# Designing a minibinder for a cupredoxin domain-containing protein

The target is a bacterial cupredoxin domain-containing protein.

Target sequence: MKTKLLKRIATLALATATTFASAASLEITGNDTMRFDKAELETNAGQETTVTFKNVGSLPKAAMGHNFVVLKPGTDLAGFGNAAIAAAGNEYIPTEEPFASQVVAYTKVLGPGESETINFTITEPGKYPFICSFPGHWAIMQGVLHVK

Starting binder: DREKKKRNFKRQLEAYKIQLDYLLKVGAPKEDLELLLKQFRIFLKVAEKSFGKDSEAYKEARRAYLKYKKKVNQ

A model of the two together, with the target as the first chain:
Amino acid sequence: MKTKLLKRIATLALATATTFASAASLEITGNDTMRFDKAELETNAGQETTVTFKNVGSLPKAAMGHNFVVLKPGTDLAGFGNAAIAAAGNEYIPTEEPFASQVVAYTKVLGPGESETINFTITEPGKYPFICSFPGHWAIMQGVLHVK
Amino acid sequence: DREKKKRNFKRQLEAYKIQLDYLLKVGAPKEDLELLLKQFRIFLKVAEKSFGKDSEAYKEARRAYLKYKKKVNQ
């Protein structure tokens, strides 16, 4: 009398495979010696990327502020950094072309102990520079976001 | 406006001084000091274009640049 109950359990489980683009969650810091703690970051094309940037220094924002700026491949970093000099009122992000359209994502300029999280999705694989655009910092504070 | 532009340049000049003083104090690599001086020289050229070489803004920036150039090359 127990064999009829087992046949009722053979229900076809239709699993709907919902593919989620996994979010990449990246962390990076800037310090009082004008350096990022990482020179390279990695994410996948089409994947939502979350970057948490923290200024771990103690010097005032006006003197040693840092932002985290992701740029398109082929950006003239020296040209971008020079244009940032005129952008004090815009988080040191240039508003003129070609530089404005080369920005993929950016944080505000952070003071000591502050952090900001930004989100973006890059569809084209490649090497995306990241810098601090605070005047003069890009020459030391630069790295590459590898988009696979 | 012109006065806001002057204030922003003065703030950036002060930032260069503080950065160079701190990096010298902590014994940062000479390569980092030289890169920062190169950026300071570009800032000096921007001050010249914006305010003219006879302006107090340019003269102050030039004096500071030359001072730190000597300190880094010691």

All structures and binding outcomes here are computed predictions, untested by experiment.

## Contacts along both binder helices

The starting binder is the first reference for comparison. Its Q12 hydrogen-bonds to the backbone of target I85 and rests on target P135, while its I18 touches target A63. What follows from Q to A at position 12 with I to V at position 18?

Prediction: Binding is predicted to be weaker, so the reference stands. Both smaller residues keep their packing partners, but alanine cannot make the side-chain hydrogen bond. That loss may outweigh new bonds elsewhere, though the edits are not tested separately.

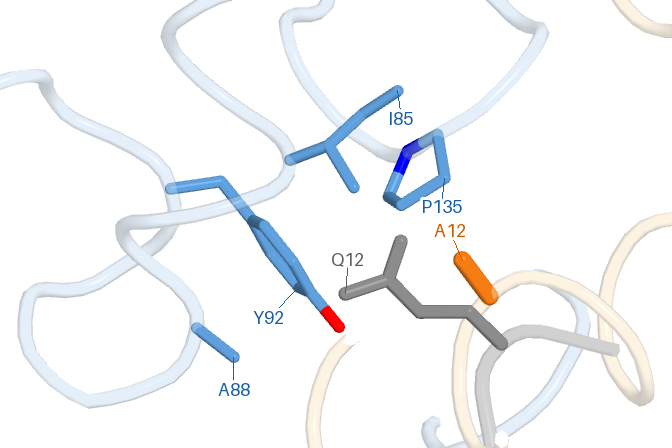
Q to A at position 12, with the old side chain gray, the new one orange, and target I85, A88, Y92 and P135 blue. The close-ups each come from a single predicted structure, whose polar contacts are dashed; a bond that most other predictions lack is treated as absent in the text.

In helix 2, binder L36 lies against target M34. What does L to K at position 36 do?

Prediction: Predicted binding is far weaker, and the edit is dropped. No reliable bound arrangement emerges, plausibly because a charge is costly beside the nonpolar methionine.

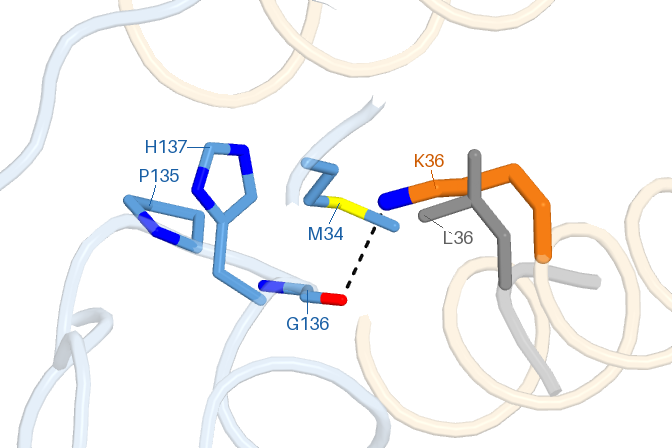
L to K at position 36, near target M34 and G136.

Binder Q12 contacts target I85 and P135, whereas binder V26 only grazes target T33. How does Q to W at position 12 fare with V to Q at position 26?

Prediction: The pair is discarded, with much weaker predicted binding. Tryptophan touches both of the old partners without the hydrogen bond, binder Q26 finds no lasting partner, and binder N8, A15 and V46 lose contacts. The large ring may displace the helices.

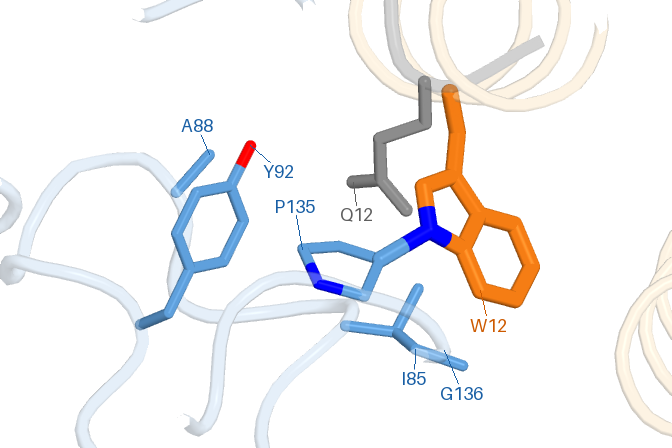
Q to W at position 12, near target I85 and P135.

Binder L35 sits against target A139 and I140, and binder I42 skims target N82. What about L to K at position 35 with I to N at position 42?

Prediction: Predicted binding is stronger, and this variant becomes the reference. Both positions keep their contacts, and binder Y16 gains a hydrogen bond to the backbone of target G136. Lysine's carbon chain can pack while its charge reaches water, and asparagine may suit a polar edge, but either edit could be responsible.

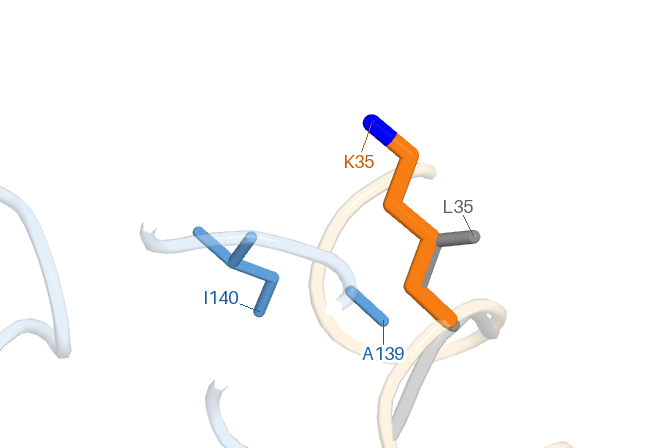
L to K at position 35, beside target A139 and I140.

## The middle and end of helix 1

Binder A15 nestles against target A63 and F134. Binder Q19 lies among target M34, M64 and H137, hydrogen-bonding to that histidine and the backbone of target A63. What comes of A to L at position 15 with Q to Y at position 19?

Prediction: Far weaker binding is expected, and neither edit stays. Leucine trades target A63 for P135, while tyrosine bonds to target H137 and the P135 backbone. Binder Q12 and Y16 lose their hydrogen bonds, suggesting that the added bulk shifts the helix.

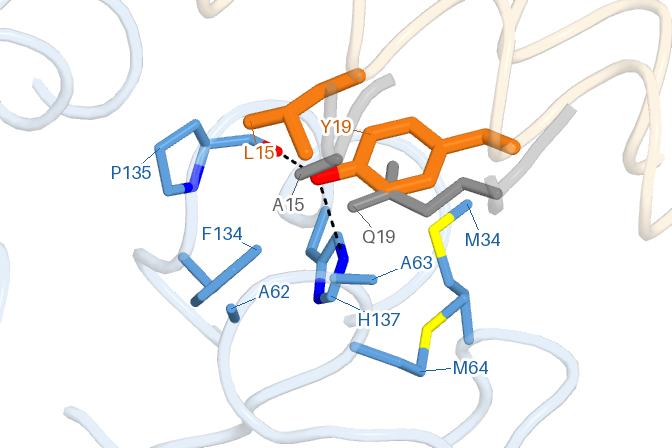
A to L at position 15 and Q to Y at position 19, near target A63, F134, P135 and H137.

Binder A15 faces target A63 and F134, and binder Y22 covers target D32 and L59. How does A to W at position 15 fare with Y to H at position 22?

Prediction: The reference stays, as predicted binding is much weaker. The variant cannot be placed with confidence. Crowding by tryptophan is a likely cause, although histidine may contribute.

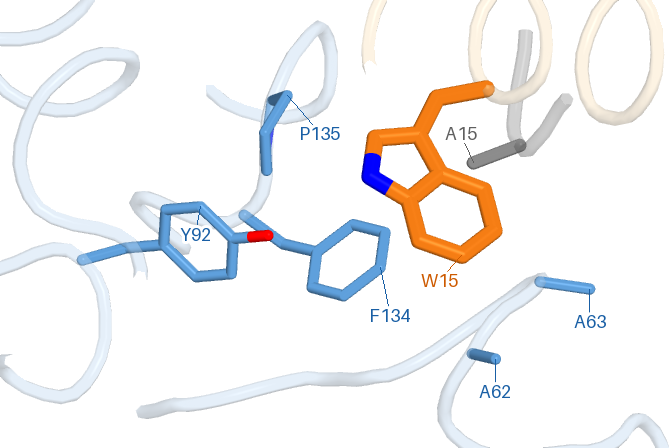
A to W at position 15, near target A63 and F134.

Binder V26 brushes target T33. Does V to S at position 26 matter?

Prediction: Predicted binding is weaker, so valine remains. Serine brushes the same threonine, while distant binder F43 loses contact with target I85. The local contacts offer no explanation.

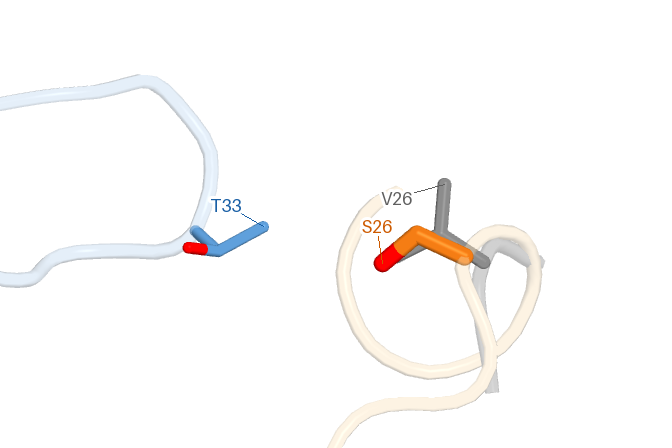
V to S at position 26, beside target T33.

At that same light contact with target T33, what does V to N at position 26 do?

Prediction: Predicted binding is about the same, and the reference is retained. Asparagine has no stable partner, and binder Y16 loses its hydrogen bond. Neither interaction appears essential.

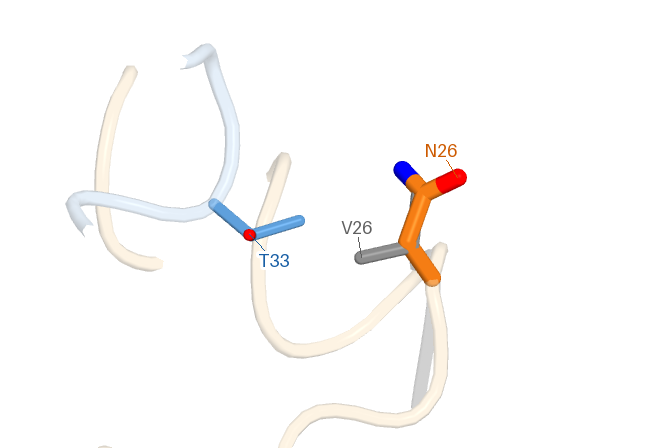
V to N at position 26, beside target T33.

Binder Q19 links target A63 and H137 through hydrogen bonds. What happens with Q to Y at position 19 alone?

Prediction: Much weaker predicted binding rules the edit out. No dependable complex forms in the model, perhaps because a rigid ring fits poorly where flexible glutamine reaches both partners.

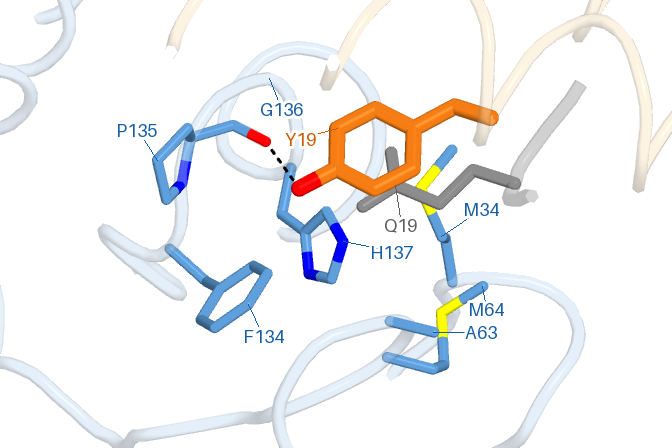
Q to Y at position 19, among target A63, M64 and H137.

Binder Q19 bonds to target A63 and H137, and binder K35 leans on target A139 and I140. What about Q to M at position 19 with K to S at position 35?

Prediction: This variant is set aside for weaker predicted binding. Methionine touches target M64 and H137 without hydrogen bonds, and serine reaches only target I140. Either the lost bonds or the reduced packing could account for this.

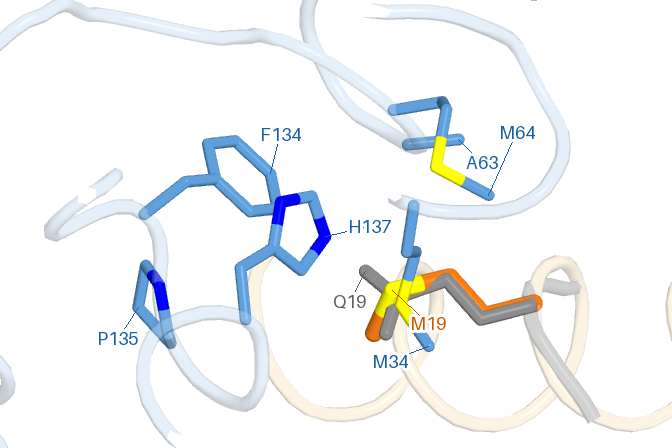
Q to M at position 19, among target A63, M64 and H137.

Binder A15 presents a methyl group to target A63 and F134. What follows from A to F at position 15?

Prediction: Binding is computed to be far weaker, and alanine stays. The bound position becomes uncertain, which suggests too little room for a ring.

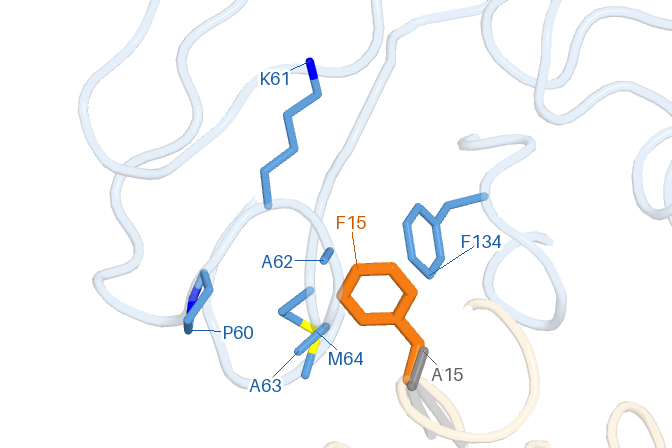
A to F at position 15, overlaid on the earlier design's pose, near target A63 and F134.

## Around target I85 and the P135–I140 stretch

Binder Q12 bonds to the backbone of target I85. Binder Q39 lies along target G136, W138 and A139, hydrogen-bonding to the tryptophan. How does Q to L at position 12 fare with Q to K at position 39?

Prediction: Both edits are dropped, since predicted binding is far weaker. There is no trustworthy placement to inspect. Losing the amides probably disrupts hydrogen bonding, but each edit's share is unknown.

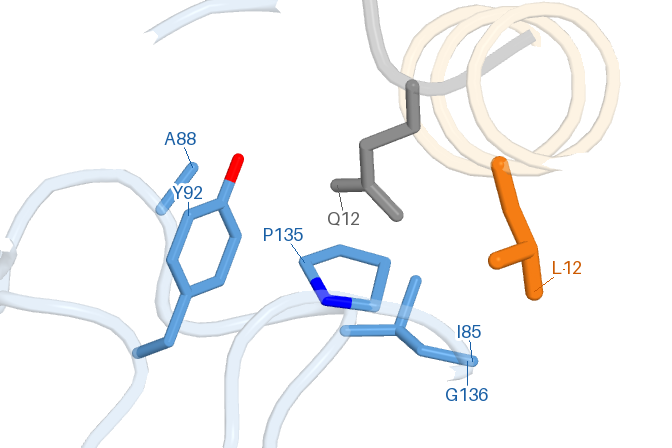
Q to L at position 12, near target I85 and P135.

Binder Q12 meets target I85 and P135, and binder L23 meets target T33. What comes of Q to T at position 12 with L to A at position 23?

Prediction: Predicted binding is much weaker, leaving the reference unchanged. Threonine keeps target P135 but lacks the hydrogen bond, and alanine makes no consistent contact. Both side chains may be too short.

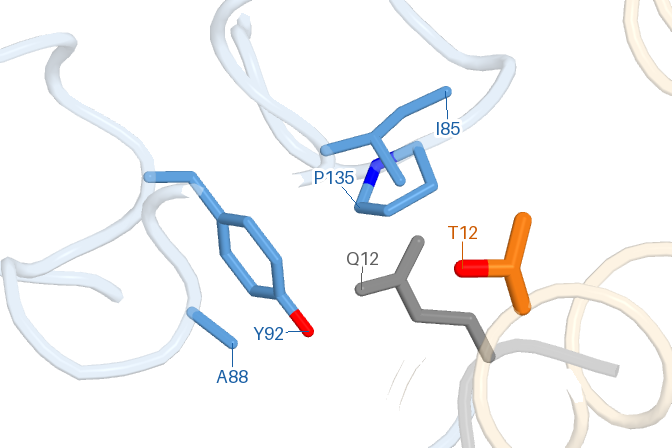
Q to T at position 12, near target I85 and P135.

Binder Y16 rests on target G136 and hydrogen-bonds to its backbone. What does Y to F at position 16 do?

Prediction: Stronger predicted binding makes this the new reference. Phenylalanine gives up the bond but lies against both target P135 and G136. A nonpolar ring may settle better here, without the cost of pulling a hydroxyl out of water.

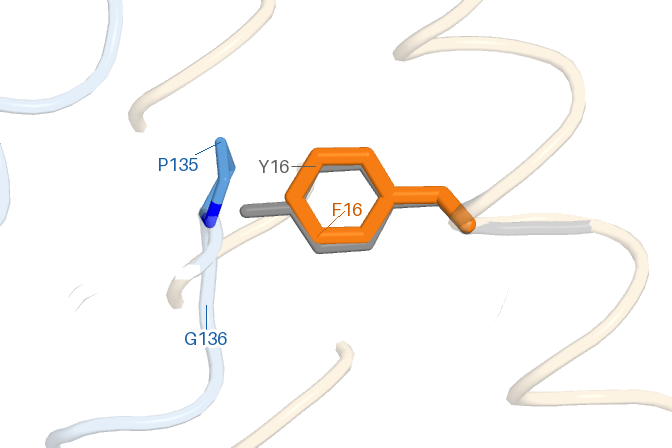
Y to F at position 16, beside target P135 and G136.

Binder F43 presses against target I85. What is the effect of F to S at position 43?

Prediction: Phenylalanine is kept, because serine gives weaker predicted binding. The small polar residue has no persistent target contact, so lost hydrophobic packing is the likely cause.

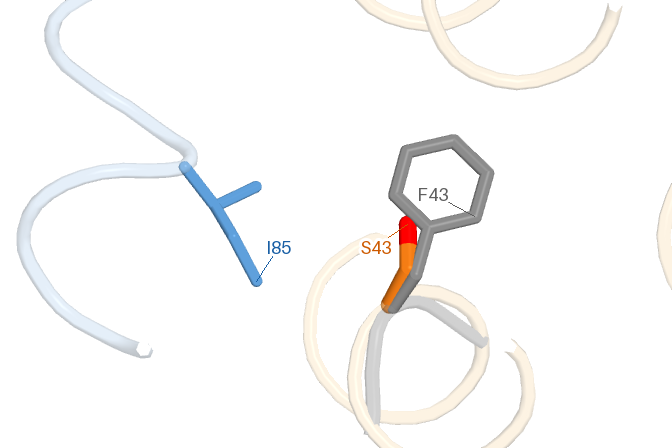
F to S at position 43, beside target I85.

With binder A15 against target A63 and F134, how does A to I at position 15 fare?

Prediction: Far weaker binding is predicted, and the edit is discarded. Isoleucine swaps target A63 for P135, while binder N8, F16 and Q19 each lose some packing. Like the other larger residues tried here, it probably pushes helix 1 out of place.

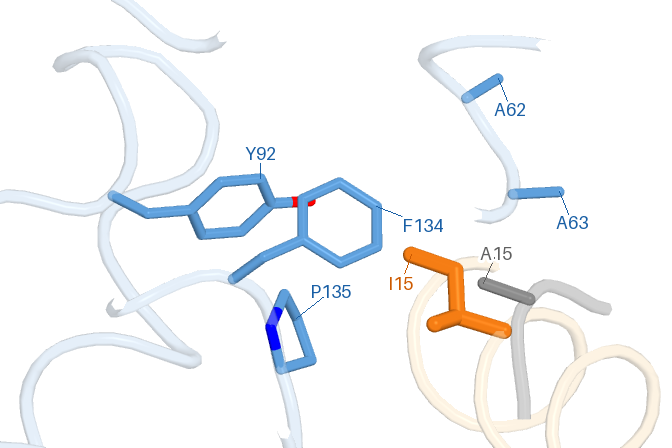
A to I at position 15, near target A63, F134 and P135.

Binder F9 has no regular partner on the target. What happens with F to Y at position 9?

Prediction: Predicted binding is essentially unchanged, and the edit is not adopted. Tyrosine reaches target I85, but that contact apparently adds little.

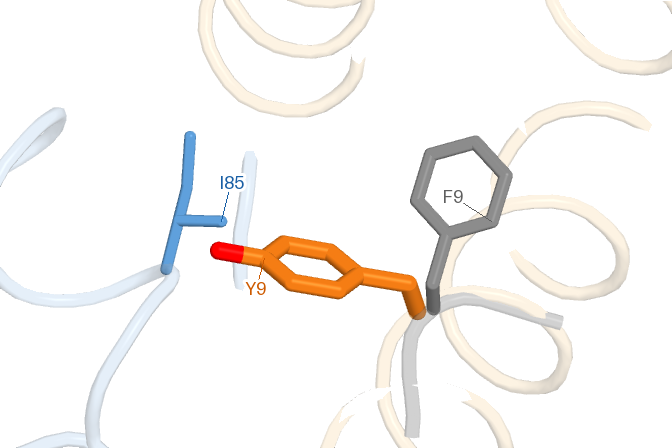
F to Y at position 9, beside target I85.

## The whole interface

The best design carries L to K at position 35, I to N at position 42 and Y to F at position 16. Its interface is modelled with confidence, and its predicted binding is far stronger than the starting binder's.

Final binder: DREKKKRNFKRQLEAFKIQLDYLLKVGAPKEDLEKLLKQFRNFLKVAEKSFGKDSEAYKEARRAYLKYKKKVNQ

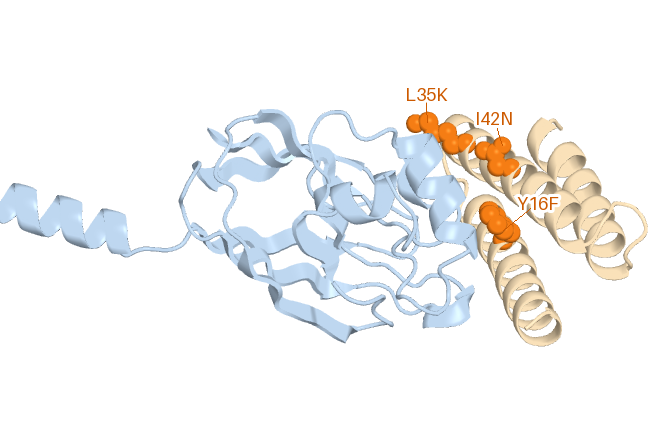
The final complex, with the target pale blue, the binder pale orange and side chains that differ from the start as orange spheres.

On binder helix 1, the predictions favor a tiny alanine at 15 against target A63 and F134, and a nonpolar ring at 16 over target P135 and G136. Glutamines flank them, with 12 bonding to the backbone of target I85, and 19 to target H137 and the A63 backbone.

On binder helix 2, they favor hydrophobic residues at 36 and 43, against target M34 and I85 respectively. Lysine at 35 and asparagine at 42 are supported as a pair. Binder Q39 bonds to target W138 but is never edited alone, and the salt bridge from binder D32 to target R35 is untested.

The predictions argue against bulk at binder position 15, a positive charge at 36, a small polar residue at 43, and edits that give up the glutamines' hydrogen bonds.